A nanobody against a cyanobacterial thioredoxin domain-containing protein

The starting design is a 113-residue nanobody that sits against a largely helical face of its target, a thioredoxin domain-containing protein from Leptolyngbyaceae. All structures and binding outcomes here are computed, and none is measured.

The target, possibly one domain of the protein: MTHNRDYNFLFVPPSVRDHIQGVLNAAVVLVMYADYECFQSANMYRLIKAAQQQLRVSFRENDLCFIFRHFPQVQIHPHAQRAAEAAEAAATQSQFWQMHEMLDRFKFIPL

The starting nanobody: QVQLVESGGGLVQPGRSLRLSCAASGYTGSILAMAWYRQAPGKQRELVASIFSFGITNYADSVKGRFTISRDNGKNTVYLQMNSLKPEDTAVYYCNVNALDYWGQGTQVTVSS

The two are predicted to dock like this:
């Protein structure tokens, strides 16, 4: 696979390997391709969490399914690949979302 | 059940060093990340440094190059080496485990002539 891969993942359907919050038959399925060192990824995630909370308060949490996928920009973010690998290692112990939250919360918003 | 005990604070002159320690006990899950926060009077608690189980560290811009976070491989203990201390570093320092809402009493650091 050459370095022309960024567009090959835009329309990949959900699978058992995906990291999912919610149910796949939700009215909206939102797929986020993200980099743990990217501030736009962090900002988008905060918006998604706020939407999830609003739906939870309204007893409509099944209206949104959130899927997280790694997209580390390894040429500009020196730790993004290792962070993605750490999240996947945690996933083998059913702790993907726990590590995901720490990677989000224990970083500083970039410059 | 989770207990966090911070230590190593004190009164020091500007330019000096301190090493903070935090022991975490009573936590039964995996510790994936540990962090130091600080809170000055009248201000919100702010993240100072973090360390993940896989070794990556992060620092607030105000402490980069002066502070170093580390952890004990065999214990649930995290350290903060604070060099070149400034009056702006004056605060109560708290550790945190896994971004959970459990806090100890903290340890006071005062940097003053």
């Amino acid at each position: 696979m050459t370095h022309n891969r960024d567009y090959n993942f835009l329309f990949v359907p959900p699978s058992v390997r995906d990291h999912i919050q919610g149910v796949l038959n939700a009215a909206v399925v939102l797929v986020m391709y993200a980099d743990y060192e990217c501030f736009q990824s962090a900002n988008m995630y905060r918006l998604i969490k706020a939407a999830q909370q609003q739906l939870r308060v309204s007893f409509r949490e099944n209206d949104l399914c959130f899927i997280f996928r790694h997209f580390p920009q390894v040429q500009i973010h020196p730790h993004a690949q290792r962070a993605a690998e750490a999240a996947e290692a945690a996933a083998t112990q059913s702790q993907f979302w726990q590590m995901h939250e720490m990677l989000d919360r224990f970083k500083f918003i970039p410059l | 059940q989770v207990q966090l005990v911070e230590s190593g604070g004190g009164l020091v002159q500007p330019g000096r060093s301190l090493r903070l320690s935090c022991a975490a006990s009573g936590y039964t899950g995996s510790i994936l990340a540990m962090a130091w926060y600080r809170q000055a009077p009248g201000k919100q608690r702010e993240l100072v440094a973090s360390i993940f189980s896989f070794g990556i560290t992060n620092y607030a811009d105000s402490v980069k190059g002066r502070f170093t976070i580390s952890r004990d491989n065999g214990k649930n203990t995290v350290y903060l080496q604070m060099n070149s201390l400034k009056p702006e570093d004056t605060a109560v320092y708290y550790c945190n485990v896994n971004a959970l809402d459990y806090w100890g009493q903290g340890t006071q650091v005062t940097v003053s002539s």

Numbering runs sequentially along each chain, not by an antibody scheme. The binder's Ala33, Ala35, Tyr37, Leu47, Ser50, Phe52 and Ala99 surround target Phe106. Nearby, CDR1 rests on target Gln98, Met99 and Met102, while CDR2 reaches toward His79, Arg82 and Phe108. Each variant is built on the running best, initially this design, and compared with it. Edits always name binder residues.

What does Leu32Phe/Ile56Phe/Asn58Leu do? The variant ranks lower. The original residues touch target Met99 and Met102, His79 and Arg82, and Phe108, respectively. With bulkier or greasier replacements at all three sites, no reliable pose emerges, and no single edit can be blamed.

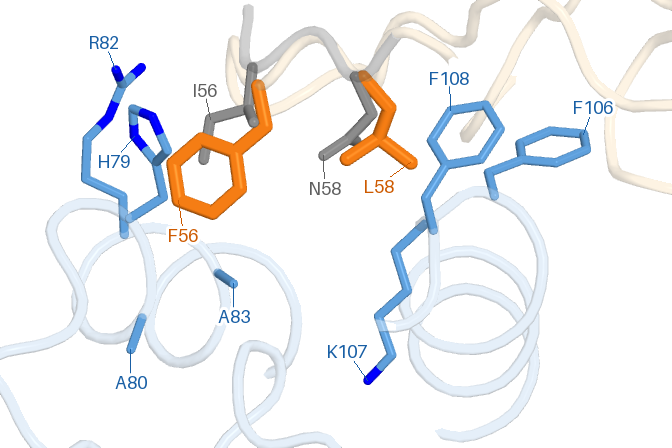
Asn58Leu and Ile56Phe laid onto the earlier pose near target His79, Arg82 and Phe108, with old side chains gray, new ones orange and target residues blue. Each close-up shows one of several predicted models, with close polar atoms joined by dashes; a bond that most other predictions lack is treated as absent in the text.

How does Phe54Leu fare in CDR2? Predicted affinity is about unchanged, and the starting design stays. Binder Phe54 lies against target Ala83, Ala86, Met99 and Leu103, and its backbone hydrogen-bonds to Arg82. Leucine may preserve enough hydrophobic character for this patch, though its placement is uncertain.

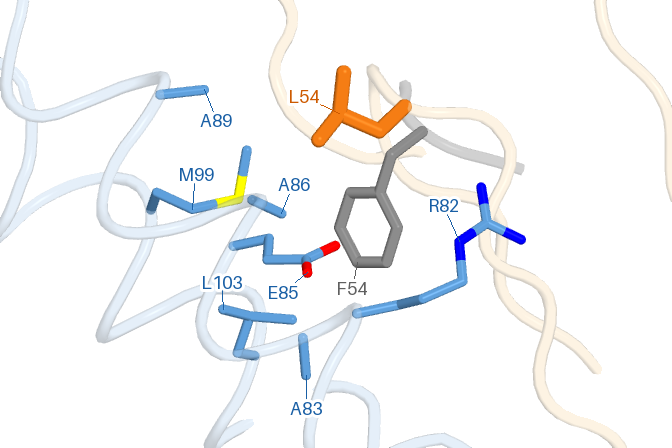
Phe54Leu beside target Arg82, Ala86, Met99 and Leu103.

And next door, Ser53Val? Predicted binding is weaker. The serine only grazes target Met99, and the valine variant has no dependable pose. So little contact does not explain the loss, although a branched side chain could disturb the loop.

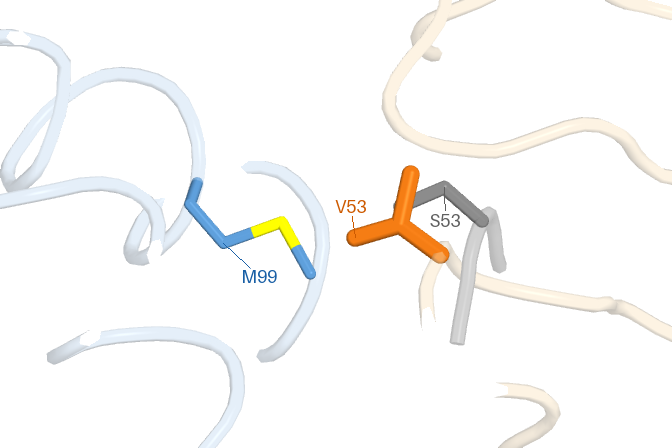
Ser53Val near target Met99.

What comes of Leu32Phe/Ala33Tyr/Asn98Ile? This combination is expected to reduce affinity. All three original residues, in CDR1 and CDR3, touch target Met102, and all three grow. Crowding is plausible, but the complex is too uncertain to show it.

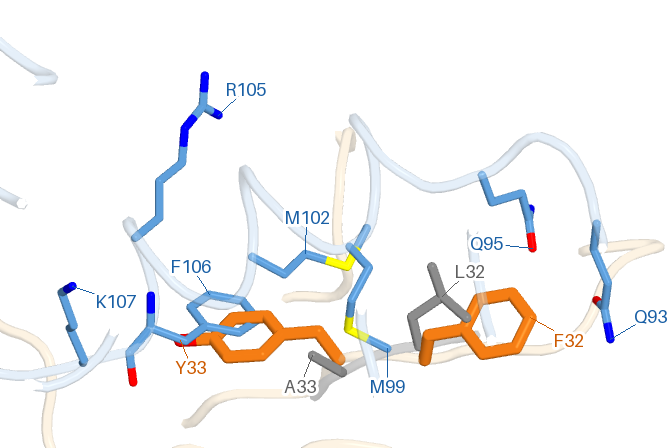
Leu32Phe and Ala33Tyr laid onto the earlier pose near target Met99, Met102 and Phe106.

What about Leu32Phe/Phe52Leu/Asn98Asp? It ranks worse and cannot be placed with confidence. Binder Phe52 normally covers target Met102, Leu103 and Phe106. Losing that ring, or putting a charge beside Met102, might be costly, but the edits are not separated.

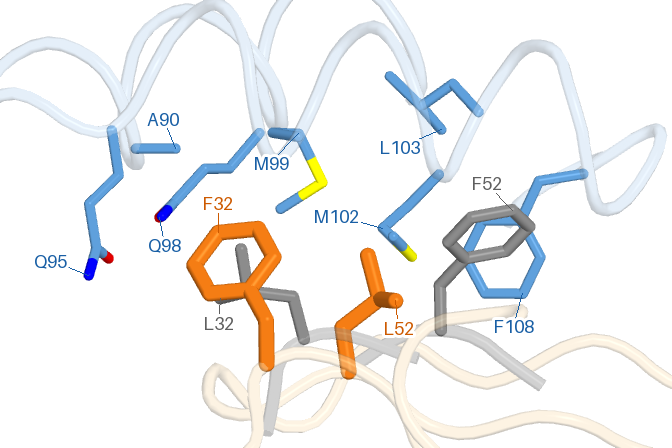
Leu32Phe and Phe52Leu beside target Met99, Met102 and Leu103.

What happens with Leu32Trp? Predicted affinity rises, and this variant becomes the running best. Tryptophan keeps leucine's contacts with target Met99 and Met102, leaves Gln98, and reaches Ala90 and Gln93. Its broad ring probably covers more of this helical surface. Elsewhere, binder Asn58 meets target Lys107, while binder Ala33 loses touch with Met102.

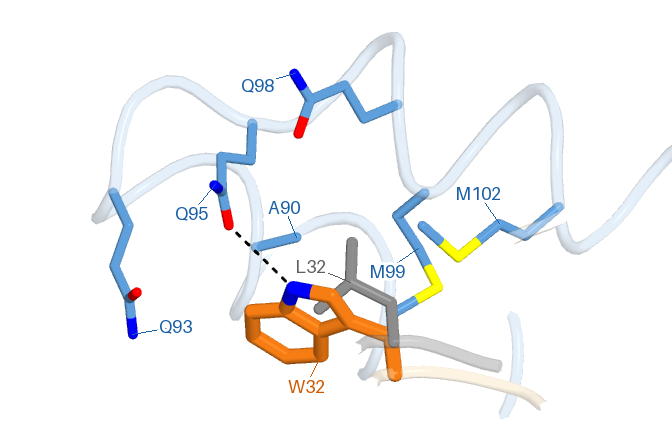
Leu32Trp among target Ala90, Gln93, Met99 and Met102.

How does Ala35Ser/Phe54Tyr/Asn96Thr compare? It ranks far lower, with no trustworthy pose. Binder Ala35 and Asn96 both touch target Phe106 in the running best, and binder Phe54 rests on Ala86 and Met99. Each edit brings a hydroxyl to a mostly nonpolar surface, where it may lack a partner.

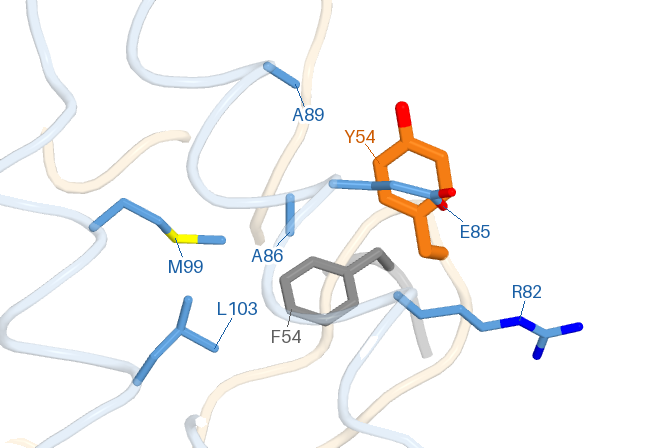
Phe54Tyr near target Arg82, Ala86 and Met99.

What does Phe54Tyr do alone? Predicted binding weakens, and the pose is again unresolved. The added hydroxyl may suit target Ala86 and Met99 poorly. The loss is smaller than in the previous variant, suggesting that one or both of the other edits there added to the cost.

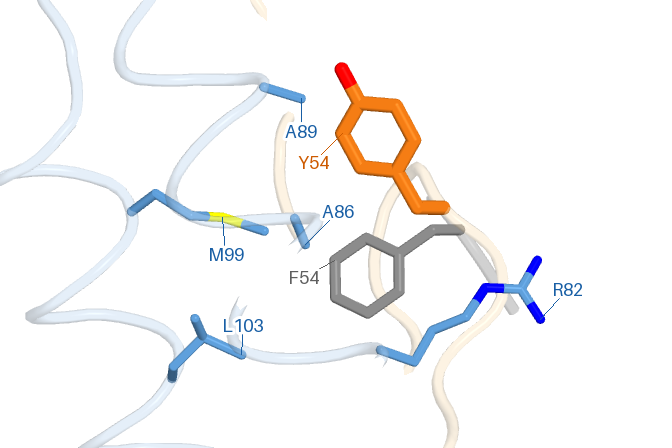
Phe54Tyr alone, beside target Ala86, Met99 and Leu103.

Where does Ser50Ile/Tyr59Met/Asn96Phe land? It ranks worse, and how it would dock is unclear. Binder Ser50 hydrogen-bonds to the backbone of target Phe106, which an isoleucine side chain cannot do. Phenylalanine at binder position 96 could also crowd that target ring, whereas binder Tyr59 only brushes target Phe108.

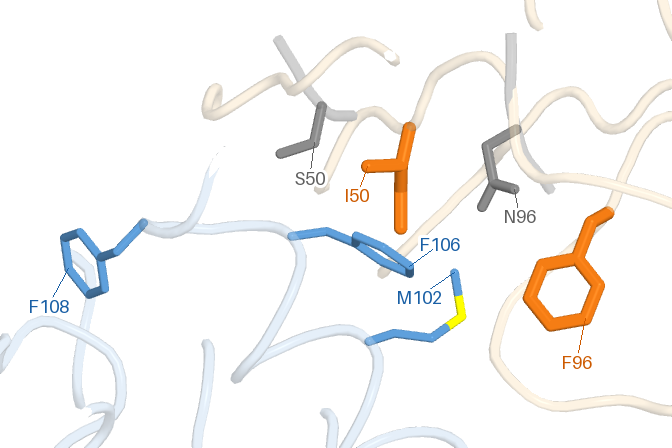
Ser50Ile and Asn96Phe around target Met102, Phe106 and Phe108.

What follows from Trp32Leu/Ile56His/Leu100Thr? The set is expected to enhance affinity and becomes the running best, so the tryptophan is dropped. The restored leucine lies on target Gln95, Gln98, Met99 and Met102. Histidine keeps isoleucine's contact with target His79 and trades Arg82 for Phe108, a plausible setting for a polar ring. Binder position 100 makes no lasting contact before or after.

Binder Ser30 also gains a hydrogen bond to target Gln93, and binder Phe54 regains Leu103, while binder Asn98 leaves Met102. Since leucine previously ranked below tryptophan, the gain probably involves the other edits, but neither is isolated.

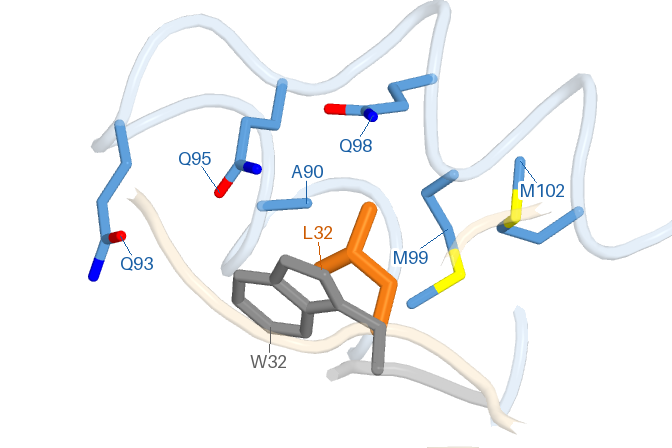
Trp32Leu beside target Gln95, Gln98, Met99 and Met102.

What is the effect of Phe52Tyr? Predicted affinity falls. Tyrosine still lies on target Met102, Leu103 and Phe106, and adds hydrogen bonds to the backbones of Met102 and Phe106. However, it loses target Phe108, and binder Leu32 slips off Met102. The new bonds apparently do not repay the cost of burying a hydroxyl and disturbing the packing.

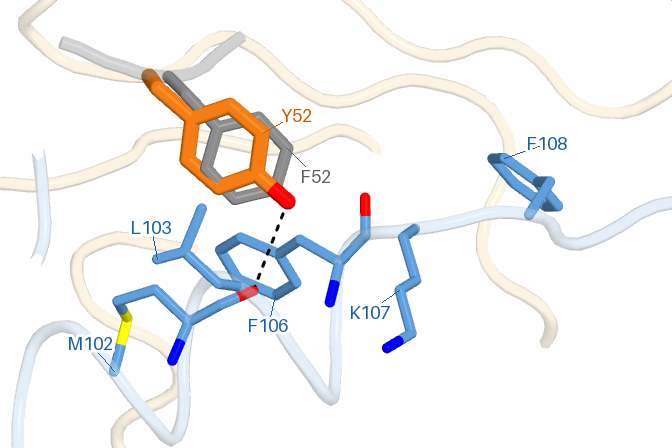
Phe52Tyr among target Met102, Leu103, Phe106 and Phe108.

How does Gly29Asn/Ser50Ile/Asn58Asp turn out? Predicted binding is much weaker, with no settled pose. Binder Gly29 merely skims target Gln95, but Ser50 and Asn58 hydrogen-bond to the target backbone at Phe106 and Lys107. Isoleucine has no side-chain donor, and aspartate normally has none, so both bonds may be lost.

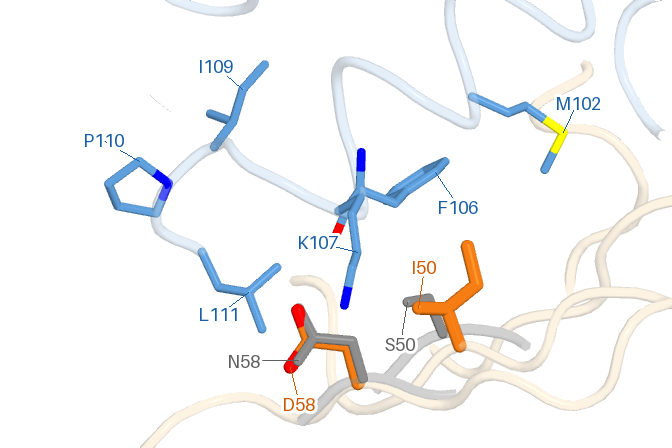
Asn58Asp and Ser50Ile near target Phe106, Lys107 and Pro110.

What about Ser30Tyr in CDR1? It ranks far worse. The serine hydrogen-bonds to target Gln93 and, through its backbone, to Gln95. Tyrosine holds its hydroxyl much farther out and probably cannot fit the same arrangement, though no reliable pose confirms this.

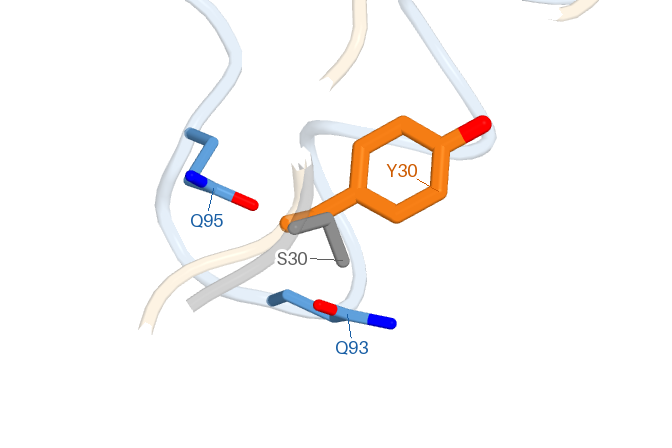
Ser30Tyr laid onto the earlier pose beside target Gln93 and Gln95.

What does Ala33Gly do? The variant ranks higher and is carried forward as the running best. Alanine presses on target Met102 and Phe106, whereas glycine only grazes them. Binder Leu32 also loses Met102, and binder Asn58 loses its hydrogen bond to target Lys107. These contacts do not explain the gain, but removing the methyl may ease a tight fit or let CDR1 relax.

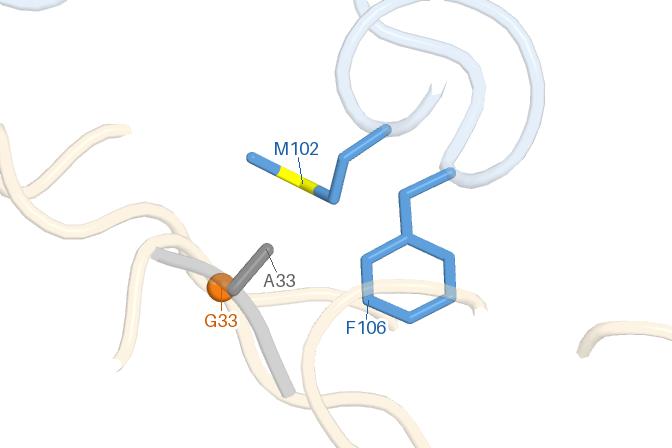
Ala33Gly next to target Met102 and Phe106.

How does Leu32Gly/Ser50Asp/Gly55Lys fare? Predicted affinity falls steeply, and the binder's position is uncertain. The edits remove the side chain covering target Gln95, Gln98 and Met99, place a negative charge by Phe106, and put a positive one near Arg82. Any of these could contribute.

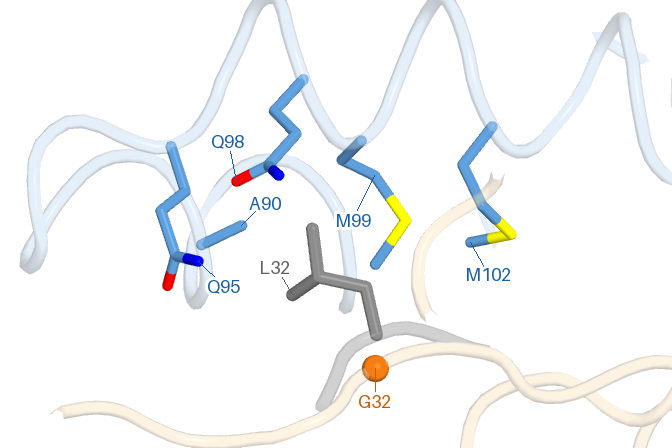
Leu32Gly laid onto the earlier pose near target Gln95, Gln98 and Met99.

What happens with Asn58Leu alone? It ranks much lower. Leucine touches target Lys107 just as asparagine does, while the distant binder Ser30 loses its backbone hydrogen bond to target Gln95. Local contacts do not account for so large a drop, though a polar amide may suit this edge better.

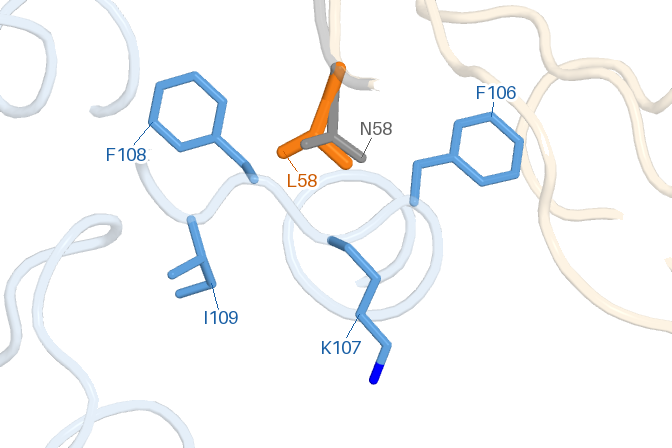
Asn58Leu beside target Phe106, Lys107 and Phe108.

And Gly55Arg? The edit is expected to reduce affinity. Glycine lies just within reach of target Arg82, and arginine finds no steady partner. Binder Leu32 gains target Ala90 and Met102, and binder Asn58 swaps packing on Lys107 for a hydrogen bond to its backbone. Charge repulsion or loop strain may outweigh those gains.

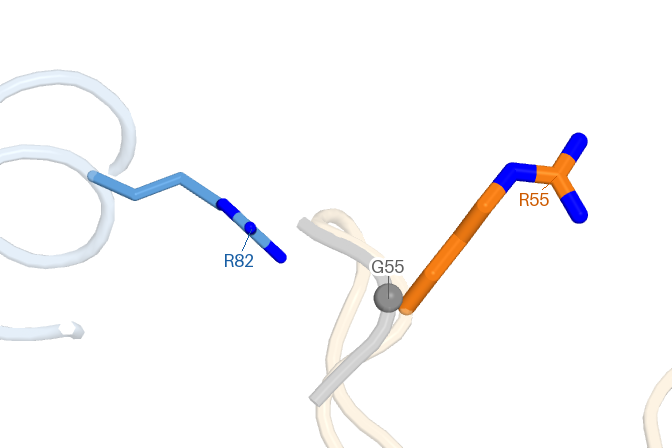
Gly55Arg near target Arg82.

What comes of Phe54Ile? Predicted binding is weaker. Isoleucine keeps target Ala86 and Phe108 but loses Ala83, Leu103 and Arg82, including the backbone hydrogen bond, and binder His56 leaves target His79. New contacts from binder Leu32 and Tyr37 do not compensate. Since leucine was roughly neutral in the starting design, isoleucine's branching near the backbone may matter more than the missing ring.

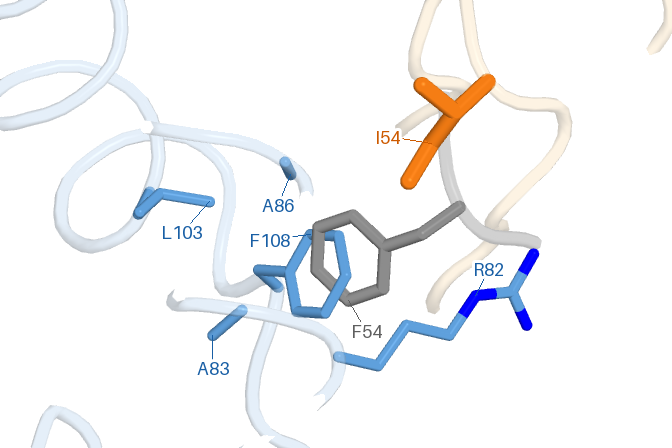
Phe54Ile among target Arg82, Ala83, Ala86, Leu103 and Phe108.

How does Ser30Asp/Phe54Arg/Asn58Tyr compare? It ranks far lower and yields no credible pose. It alters the binder's hydrogen-bonding partner for target Gln93, brings a positive charge to the nonpolar patch beside Arg82, and adds bulk at Lys107. Their separate effects are unknown.

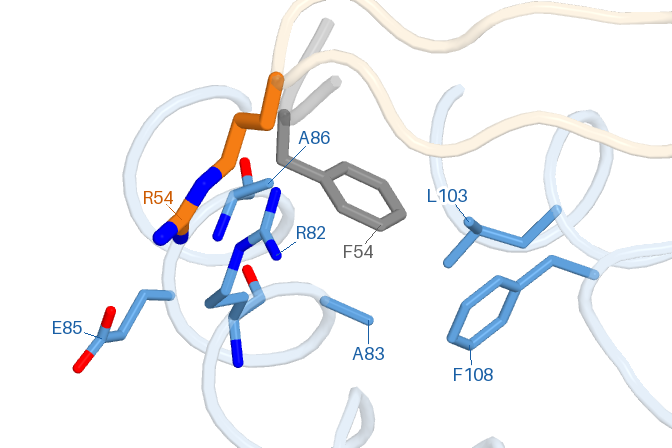
Phe54Arg laid onto the earlier pose near target Arg82, Ala86 and Leu103.

The best design overall carries Ala33Gly/Ile56His/Leu100Thr. It ranks far higher than the start, and its interface is predicted with confidence.

Its sequence: QVQLVESGGGLVQPGRSLRLSCAASGYTGSILGMAWYRQAPGKQRELVASIFSFGHTNYADSVKGRFTISRDNGKNTVYLQMNSLKPEDTAVYYCNVNATDYWGQGTQVTVSS

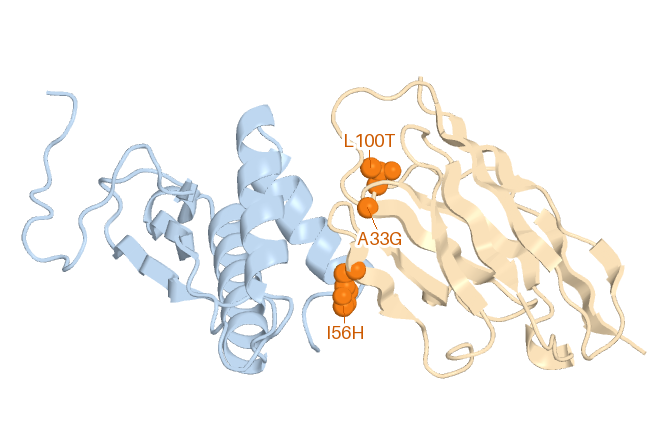
The final complex, with the target pale blue, the binder pale orange and the side chains that differ from the start as orange spheres.

So what does this target want from a binder? The predictions favor a close enclosure of target Phe106 by binder Ala35, Tyr37, Leu47, Ser50, Phe52, Asn96 and Ala99, with glycine nearby at position 33. Ser50 supplies a hydrogen bond to the target backbone, and every variant replacing it ranks lower, though always with other edits present. Phenylalanine is favored at binder position 52, against target Met102, Leu103 and Phe108, and at 54, against Ala83, Ala86 and Leu103, where leucine may be tolerated.

Around this core, the predictions favor a small polar serine at binder position 30 for target Gln93 and Gln95, hydrophobic leucine or tryptophan at 32 over Met99, and asparagine at 58 beside Lys107. Histidine at 56 and threonine at 100 are supported only as part of a combination. The predictions argue against tyrosine at 30, 52 or 54, valine at 53, isoleucine at 54, arginine at 55 and leucine at 58.